# Antibody substitutions against a Crossiella single-stranded DNA-binding protein

The target was a single-stranded DNA-binding protein, possibly just one domain of it, from an unclassified Crossiella.

Target sequence: MLGDTMITLIGELVADPELRKTSTGTPVCNFTVTSPRRRYDRDAGCWQAALPLILRCTIWRGQAENFVASLREGDRLIVHGRLRPRTFTTSDGASRTALELEIAECGPSLLHSTAVPAPSHVHDEQDIDVDDDTQGHR

Starting antibody Fv: VH: QVQLQQSGPELVRPGVSVKISCKGSGYTFTDYRMHWVKQSHAESLEWIGVILPYINFINYNQKFKDKATMTVDISSSTAYLELARLTSEDSAIYYCARREFGRHYLDYWGQGTLVTVSS VL: DIVMTQTPKFLLVSAGDKVTITCKASQSVSVYLTWYQQKPGQSPKLLIYYGSKRAAGVPDRFTGSGYGTDFTFTISTVQAEDLAVYFCQQSRGTPYTFGGGTKVEIK

Modelled complex:
């Protein structure tokens, strides 16, 4: 879509992810990523807490299945996706807009932990390795 | 220098509620999640749940969903655990314990609060 | 829930002995296994996290190993101050779950 803003965020997964399906059977997972923020307070001479970043995310299809199989509450992760407005009406009739992230790519952060990739069991996994290695190192 | 100071022991009758506190000091409260753990006997530790300060997100162990209520007062750096409709099975030591953002272990525990339900 | 089976339940040892405690998870917890020490009348204290990493200030005689489902905790040369109950705990999935504890007593 023209005009889309792509962002990358590093944060923590706030709850265990749950896989759901739409009325048409499409896998989806909604999750929230948070990261603490700090500001240097020049008057106090120290770092102080600021409002945390909190972002609702949506991940679709085979990547949603892989996400739910891979990540748990408290995991540090990197998410990359399209920032999308969501407009809703409050109970008093006011129109409000929230920002959400439609995930394009994501993964566990390796800053404090290791990861071992495992093959996907979903049909979005492609047979990429059938291509011959044309570099001729064999 | 890090402290998690819990409120004192409670001796209560069946059917009432109790609210225990855990005040954090010596660290940045928002860098840590607060967990609660029940110790019924020397060998029996059970996770009650976790509360994330500032975002008011709570994840309960399903076993305690109808028993426990976790809250936090950020201005006082204090977490609370309320236990409802107490029975003798609720008699235990209750601990708060903190977990640093992005990590997967409880690095510091409060001293514990003994709750005794006399029958 | 992930069940943590900890053995043995009790050890009576002499100072200088080697202590070995095992913890088995009902499903893989990857590296997310923690060992705590609880001395009489005290709260649990972190000793080992991520299966094998010692917390700050923890003596070298305390070691942990394992991955996935099978974890081992060792005190290479037990000392009198090591009298405690030791617990494993998984943090890979909620609810977090604990082993049943191992009481270590020194003759």

The site covered strand residues around Glu12 and Thr34, the Pro36–Arg38 stretch, the Arg72–Arg76 segment and a loop carrying His112. Binder residues are prefixed H: (heavy) or L: (light) and numbered sequentially along each chain; unprefixed residues belong to the target.

All structures and binding changes here were computed, and none was checked by experiment. Each variant was built on and compared with the reference, meaning the best design up to that point.

## 1. H:L52K

Checked in silico, H:L52K looked like a large upgrade. H:Leu52 in CDR-H2 had only grazed Val14. The lysine formed salt bridges with Glu12 and Glu73 and hydrogen-bonded to the backbone of Leu13 and Val14. A long, positive side chain probably suited this cluster of carboxylates and backbone oxygens, which leucine had no way to engage. This variant became the reference.

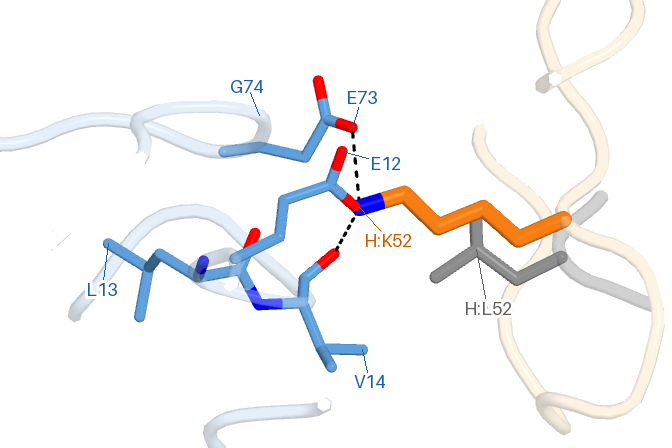
H:L52K near Glu12, Leu13, Val14 and Glu73, with the old side chain in gray, the new one in orange and target residues in blue. Each close-up shows one of several predicted models, with close polar atoms joined by dashes; the text goes by what most predictions agree on, which may be fewer bonds.

## 2. L:R92E

Between the reference and the L:R92E variant, the better predicted binder was the reference. L:Arg92 in CDR-L3 had lain against Arg72, putting two positive charges together. Glutamate kept the packing and added a salt bridge and a backbone hydrogen bond to Arg72. Those favorable-looking contacts did not explain the loss, and the arginine stayed.

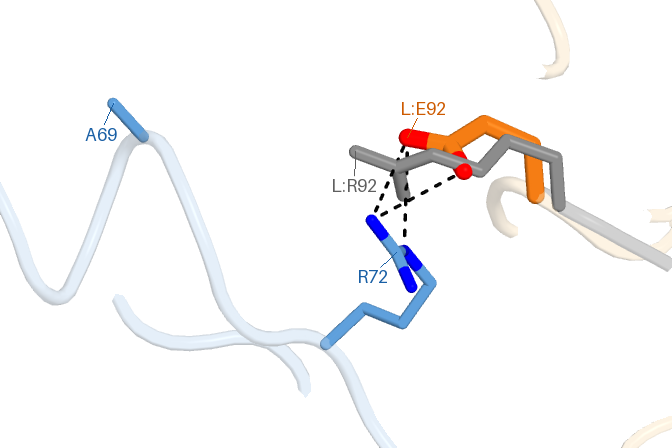
L:R92E with Ala69 and Arg72.

## 3. H:R33W

On a quick computational pass, H:R33W seemed to hurt binding. H:Arg33 in CDR-H1 had formed a salt bridge with Glu12, whereas tryptophan packed against that residue and hydrogen-bonded to it. The bulky indole may have been a poor trade for the charge pair, even with new contacts from H:Thr30 and H:Tyr54 to Ala49. The substitution was dropped.

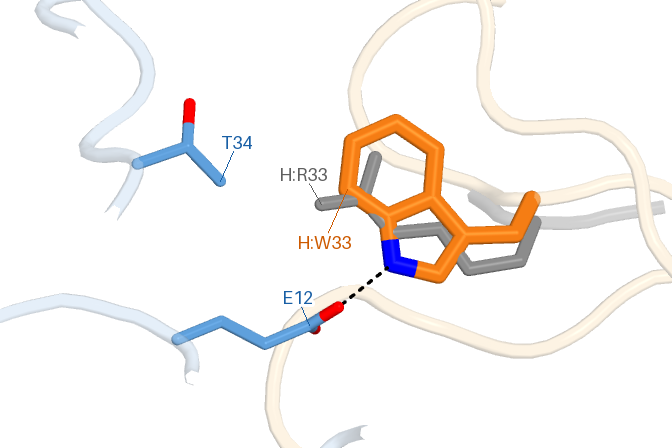
H:R33W with Glu12 and Thr34.

## 4. H:D31W

H:D31W, also in CDR-H1, was predicted to strengthen binding to the target. The aspartate's salt bridge with Arg38 gave way to tryptophan packing across Pro36, Arg37 and Arg38. H:Thr28 and H:Thr30 also reached Ala49, although H:Phe101 lost touch with Gly11 and Thr34.

Proline rings and the aliphatic stems of arginines make good surfaces for an aromatic ring, and covering them was probably worth more than the ion pair. This became the new reference.

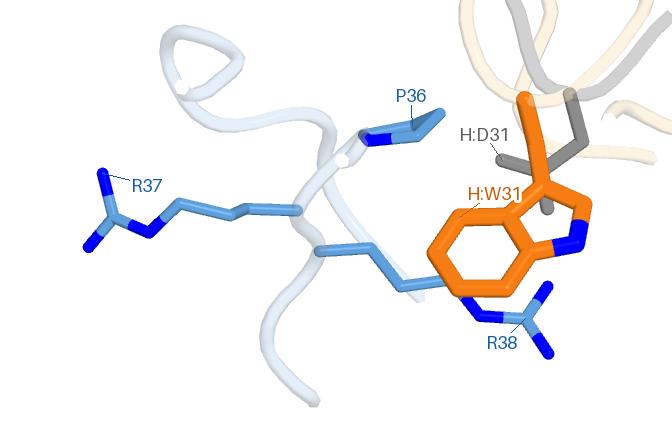
H:D31W with Pro36, Arg37 and Arg38.

## 5. H:G102I

In this binder, H:G102I sharply reduced predicted binding. H:Gly102 in CDR-H3 had hydrogen-bonded to Glu12 through its backbone. The isoleucine variant could not be placed reliably on the target, so there were no new contacts to interpret. A branched side chain may have lacked room or disturbed a loop shape that needed glycine. Glycine was retained.

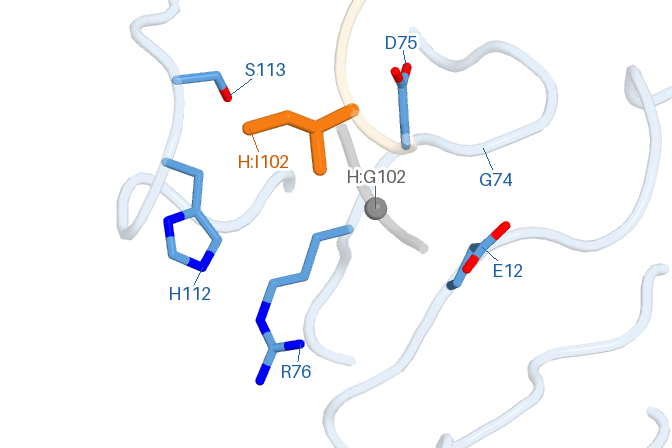
H:G102I with Glu12, Gly74, Asp75, Arg76, His112 and Ser113.

## 6. H:F101W

Per the model, H:F101W probably raised affinity for the target. In the reference, this CDR-H3 phenylalanine had rested on Glu12 and Pro36. Tryptophan kept both and extended to Gly11 and Arg76, while H:Ile55 picked up Ile54. The larger ring likely covered this patch more fully, with Gly11 leaving room for a close approach. The substitution was carried forward.

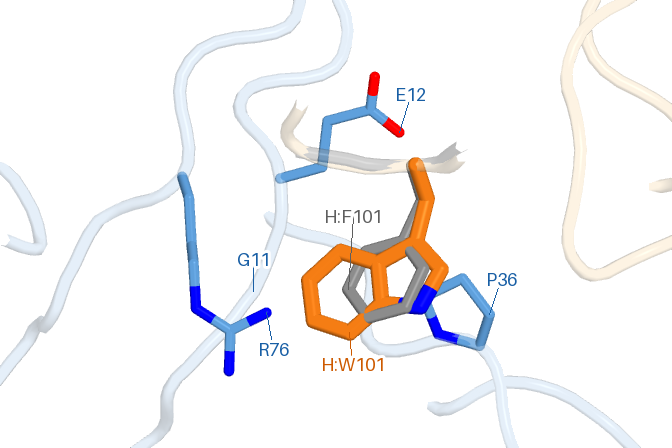
H:F101W with Gly11, Glu12, Pro36 and Arg76.

## 7. H:R103E

Tested in silico, H:R103E looked like a wash. Both arginine and glutamate at this CDR-H3 position packed against His112 and hydrogen-bonded to it. Histidine can donate or accept a hydrogen bond, which may be why reversing the charge mattered so little. The reference was unchanged.

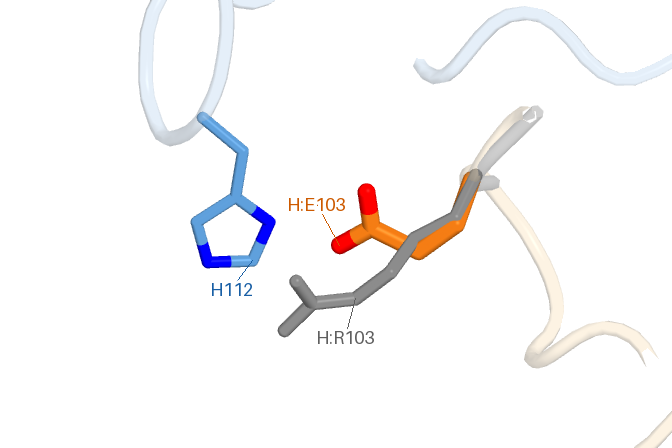
H:R103E with His112.

## 8. H:R33F and H:F57Y

Of the reference and the variant combining H:R33F with H:F57Y, the variant was predicted to bind better. H:Phe33 packed on Glu12 in place of the arginine's salt bridge. In CDR-H2, H:Tyr57 kept the old phenylalanine's contacts with Val14 and Ala15 but left Glu73. H:Asn59 gained a hydrogen bond to Glu73 and L:Tyr32 gained one to Ser113, while H:Lys52 lost its bond to the Leu13 backbone.

Neither substitution was tested alone, so neither could take the credit. The result did suggest that a charge at H:33 was dispensable, and that the earlier tryptophan might have suffered from its size. Both substitutions entered the reference.

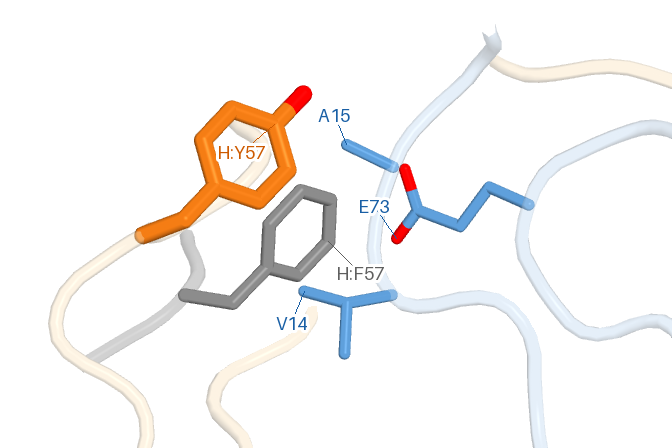
H:F57Y with Val14, Ala15 and Glu73.

## 9. H:T28I

A computational look at H:T28I suggested it was binding-neutral. H:Thr28 in CDR-H1 had touched Arg38 and Ala49, and isoleucine added Trp47 to these. The extra hydrophobic contact brought no evident benefit, perhaps because it lay toward the edge of the site. Threonine stayed.

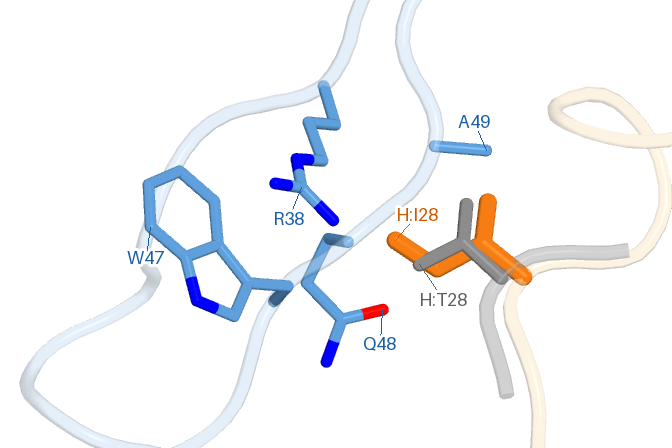
H:T28I with Arg38, Trp47, Gln48 and Ala49.

## 10. H:W31D and H:W101F

Together, H:W31D and H:W101F greatly weakened predicted binding. Both restored starting residues. H:Asp31 recovered the Arg38 salt bridge but gave up the packing along Pro36–Arg38. H:Phe101 kept Gly11 and Pro36 and gained Glu12, Thr34 and Ser35, but lost Arg76.

The loss could not be divided between the two, though it agreed with each tryptophan's earlier individual gain. Touching more residues, as the phenylalanine did, was no guarantee of a better design. Both tryptophans were kept.

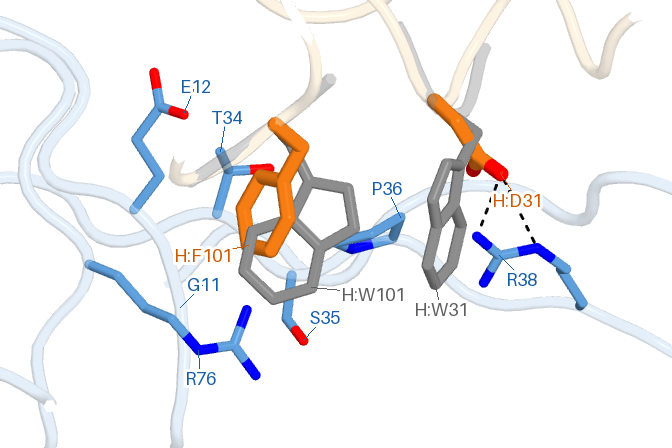
H:W101F and H:W31D with Gly11, Glu12, Thr34, Ser35, Pro36, Arg38 and Arg76.

## 11. H:H104N

H:H104N did not appreciably alter computed binding. H:His104 in CDR-H3 had packed on Gly74 and Asp75, hydrogen-bonding to Asp75 and to the Gly74 backbone. The smaller asparagine hardly reached either. Those bonds may have contributed little net energy, or a new one from L:Arg92 to the Ser70 backbone may have compensated. The reference kept its histidine.

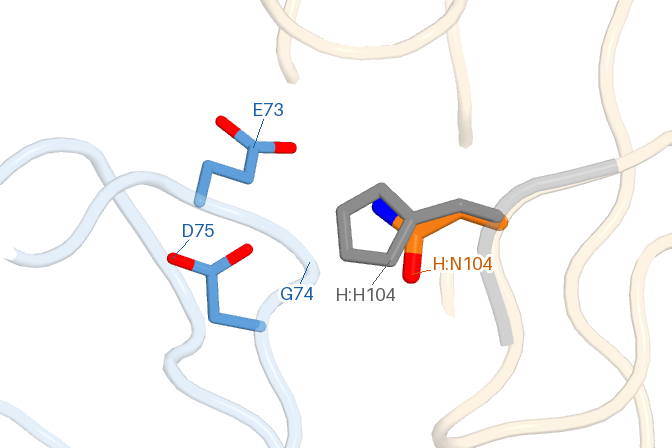
H:H104N with Glu73, Gly74 and Asp75.

## 12. L:R92H

According to the model, L:R92H probably left affinity where it was. By this stage L:Arg92 formed a salt bridge with Asp75 as well as packing on Arg72, and histidine preserved only the packing. A positive charge therefore seemed optional, while the nearby Asp75 offered a possible reason why glutamate had fared poorly. The variant was not adopted.

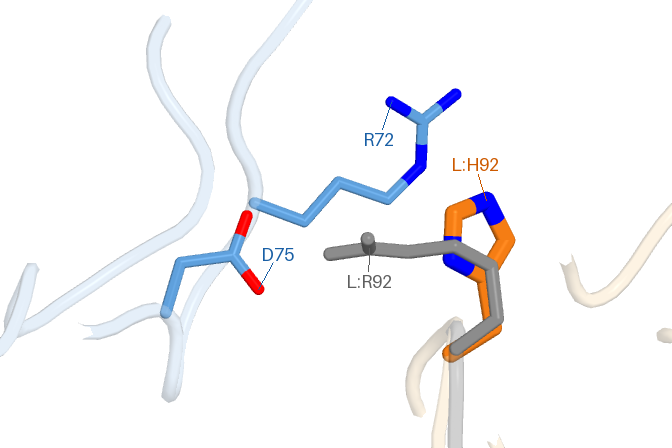
L:R92H with Arg72 and Asp75.

## 13. L:Y50D

In silico, L:Y50D came out about even with the reference. L:Tyr50 in CDR-L2 had packed against His112, which aspartate only brushed. L:Lys53 gained a hydrogen bond to the His112 backbone, while the bonds from L:Tyr32 to Ser113 and H:His104 to Gly74 disappeared. This part of the interface seemed able to rearrange at little cost. Tyrosine remained.

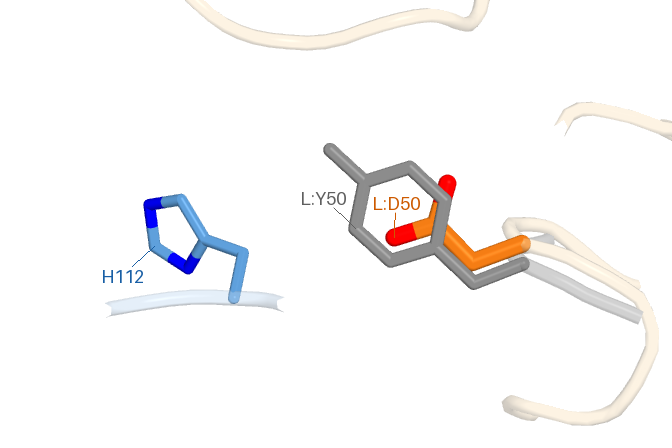
L:Y50D with His112.

## 14. H:T28Y and H:I55V

Comparing the reference with the H:T28Y plus H:I55V variant, the prediction favored the reference. H:Tyr28 kept Arg38 and exchanged Ala49 for Trp47 and Gln48. In CDR-H2, H:Ile55 had packed on Val14, Thr34 and Ile54, and the shorter valine lost Thr34. Underfilling that largely hydrophobic patch was a plausible cause, but the tyrosine could also have been responsible. Neither was carried forward.

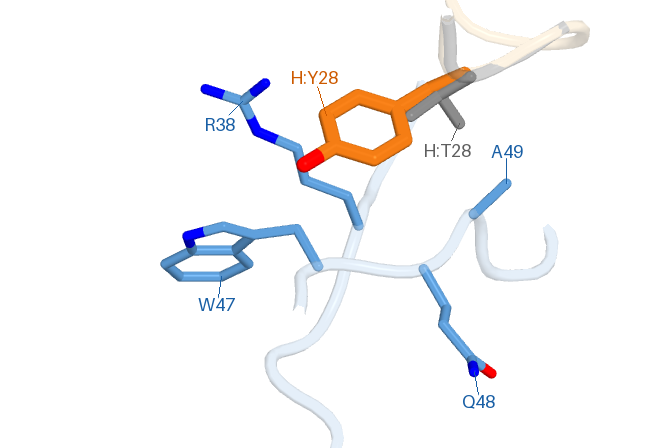
H:T28Y with Arg38, Trp47, Gln48 and Ala49.

## 15. H:W31V

A pass through the model suggested that H:W31V hurt binding. Valine still touched Pro36 and Arg38 but lost the tryptophan's contact with Arg37. Elsewhere, H:Asn59 let go of Glu73 while H:Arg99 gained a salt bridge to it. Since both valine and aspartate trailed tryptophan, this position probably rewarded a broad ring more than hydrophobicity or charge alone. The reference stood.

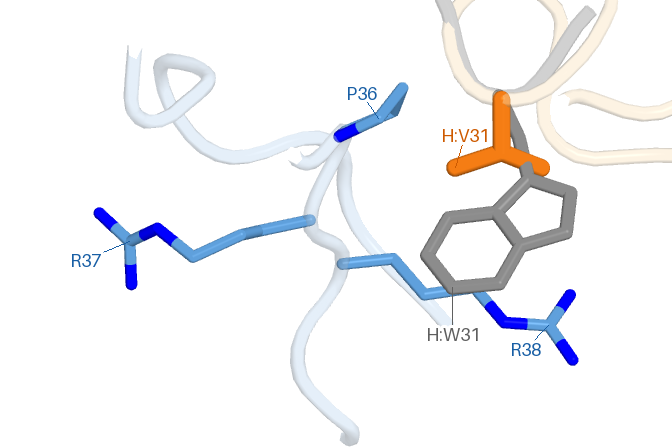
H:W31V with Pro36, Arg37 and Arg38.

## The resulting design

The best design was variant 8, carrying H:D31W, H:R33F, H:L52K, H:F57Y and H:F101W. It was predicted to bind far better than the starting antibody, with a confidently modelled interface.

Final sequence: VH: QVQLQQSGPELVRPGVSVKISCKGSGYTFTWYFMHWVKQSHAESLEWIGVIKPYINYINYNQKFKDKATMTVDISSSTAYLELARLTSEDSAIYYCARREWGRHYLDYWGQGTLVTVSS VL: DIVMTQTPKFLLVSAGDKVTITCKASQSVSVYLTWYQQKPGQSPKLLIYYGSKRAAGVPDRFTGSGYGTDFTFTISTVQAEDLAVYFCQQSRGTPYTFGGGTKVEIK

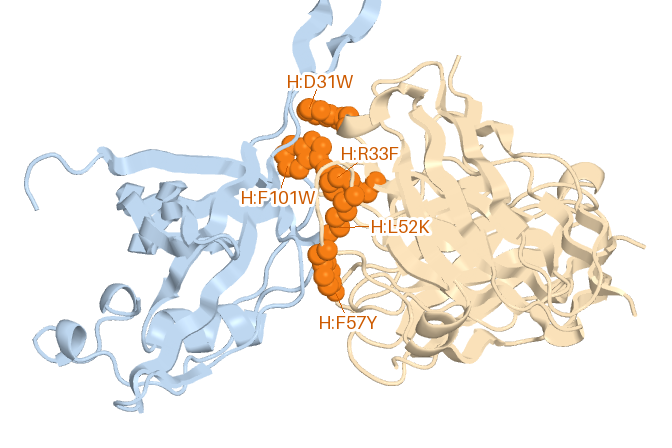
The whole final complex, with the target in pale blue, the binder in pale orange and side chains that differ from the start as orange spheres.

## What this target wants from a binder

The predictions favored an interface carried mainly by the heavy chain. Lysine at H:52, bridging Glu12 and Glu73, gave the largest gain from a single substitution. Tryptophans were preferred at H:31, across Pro36–Arg38, and at H:101, over Gly11, Pro36 and Arg76. Glycine at H:102 was worth preserving, with its backbone bond to Glu12. H:Phe33 and H:Tyr57 were supported only as a pair, and isoleucine remained the safer choice at H:55.

Positions H:103, H:104 and L:50 tolerated the replacements tried without improving, as did H:28 with isoleucine and L:92 with histidine. The predictions argued against smaller residues in place of the two tryptophans, isoleucine at H:102, tryptophan at H:33, glutamate at L:92, and H:Tyr28 combined with H:Val55. They favored a positive charge at the Glu12–Glu73 pair, but gave no reward for pairing acids with Arg38 or Arg72.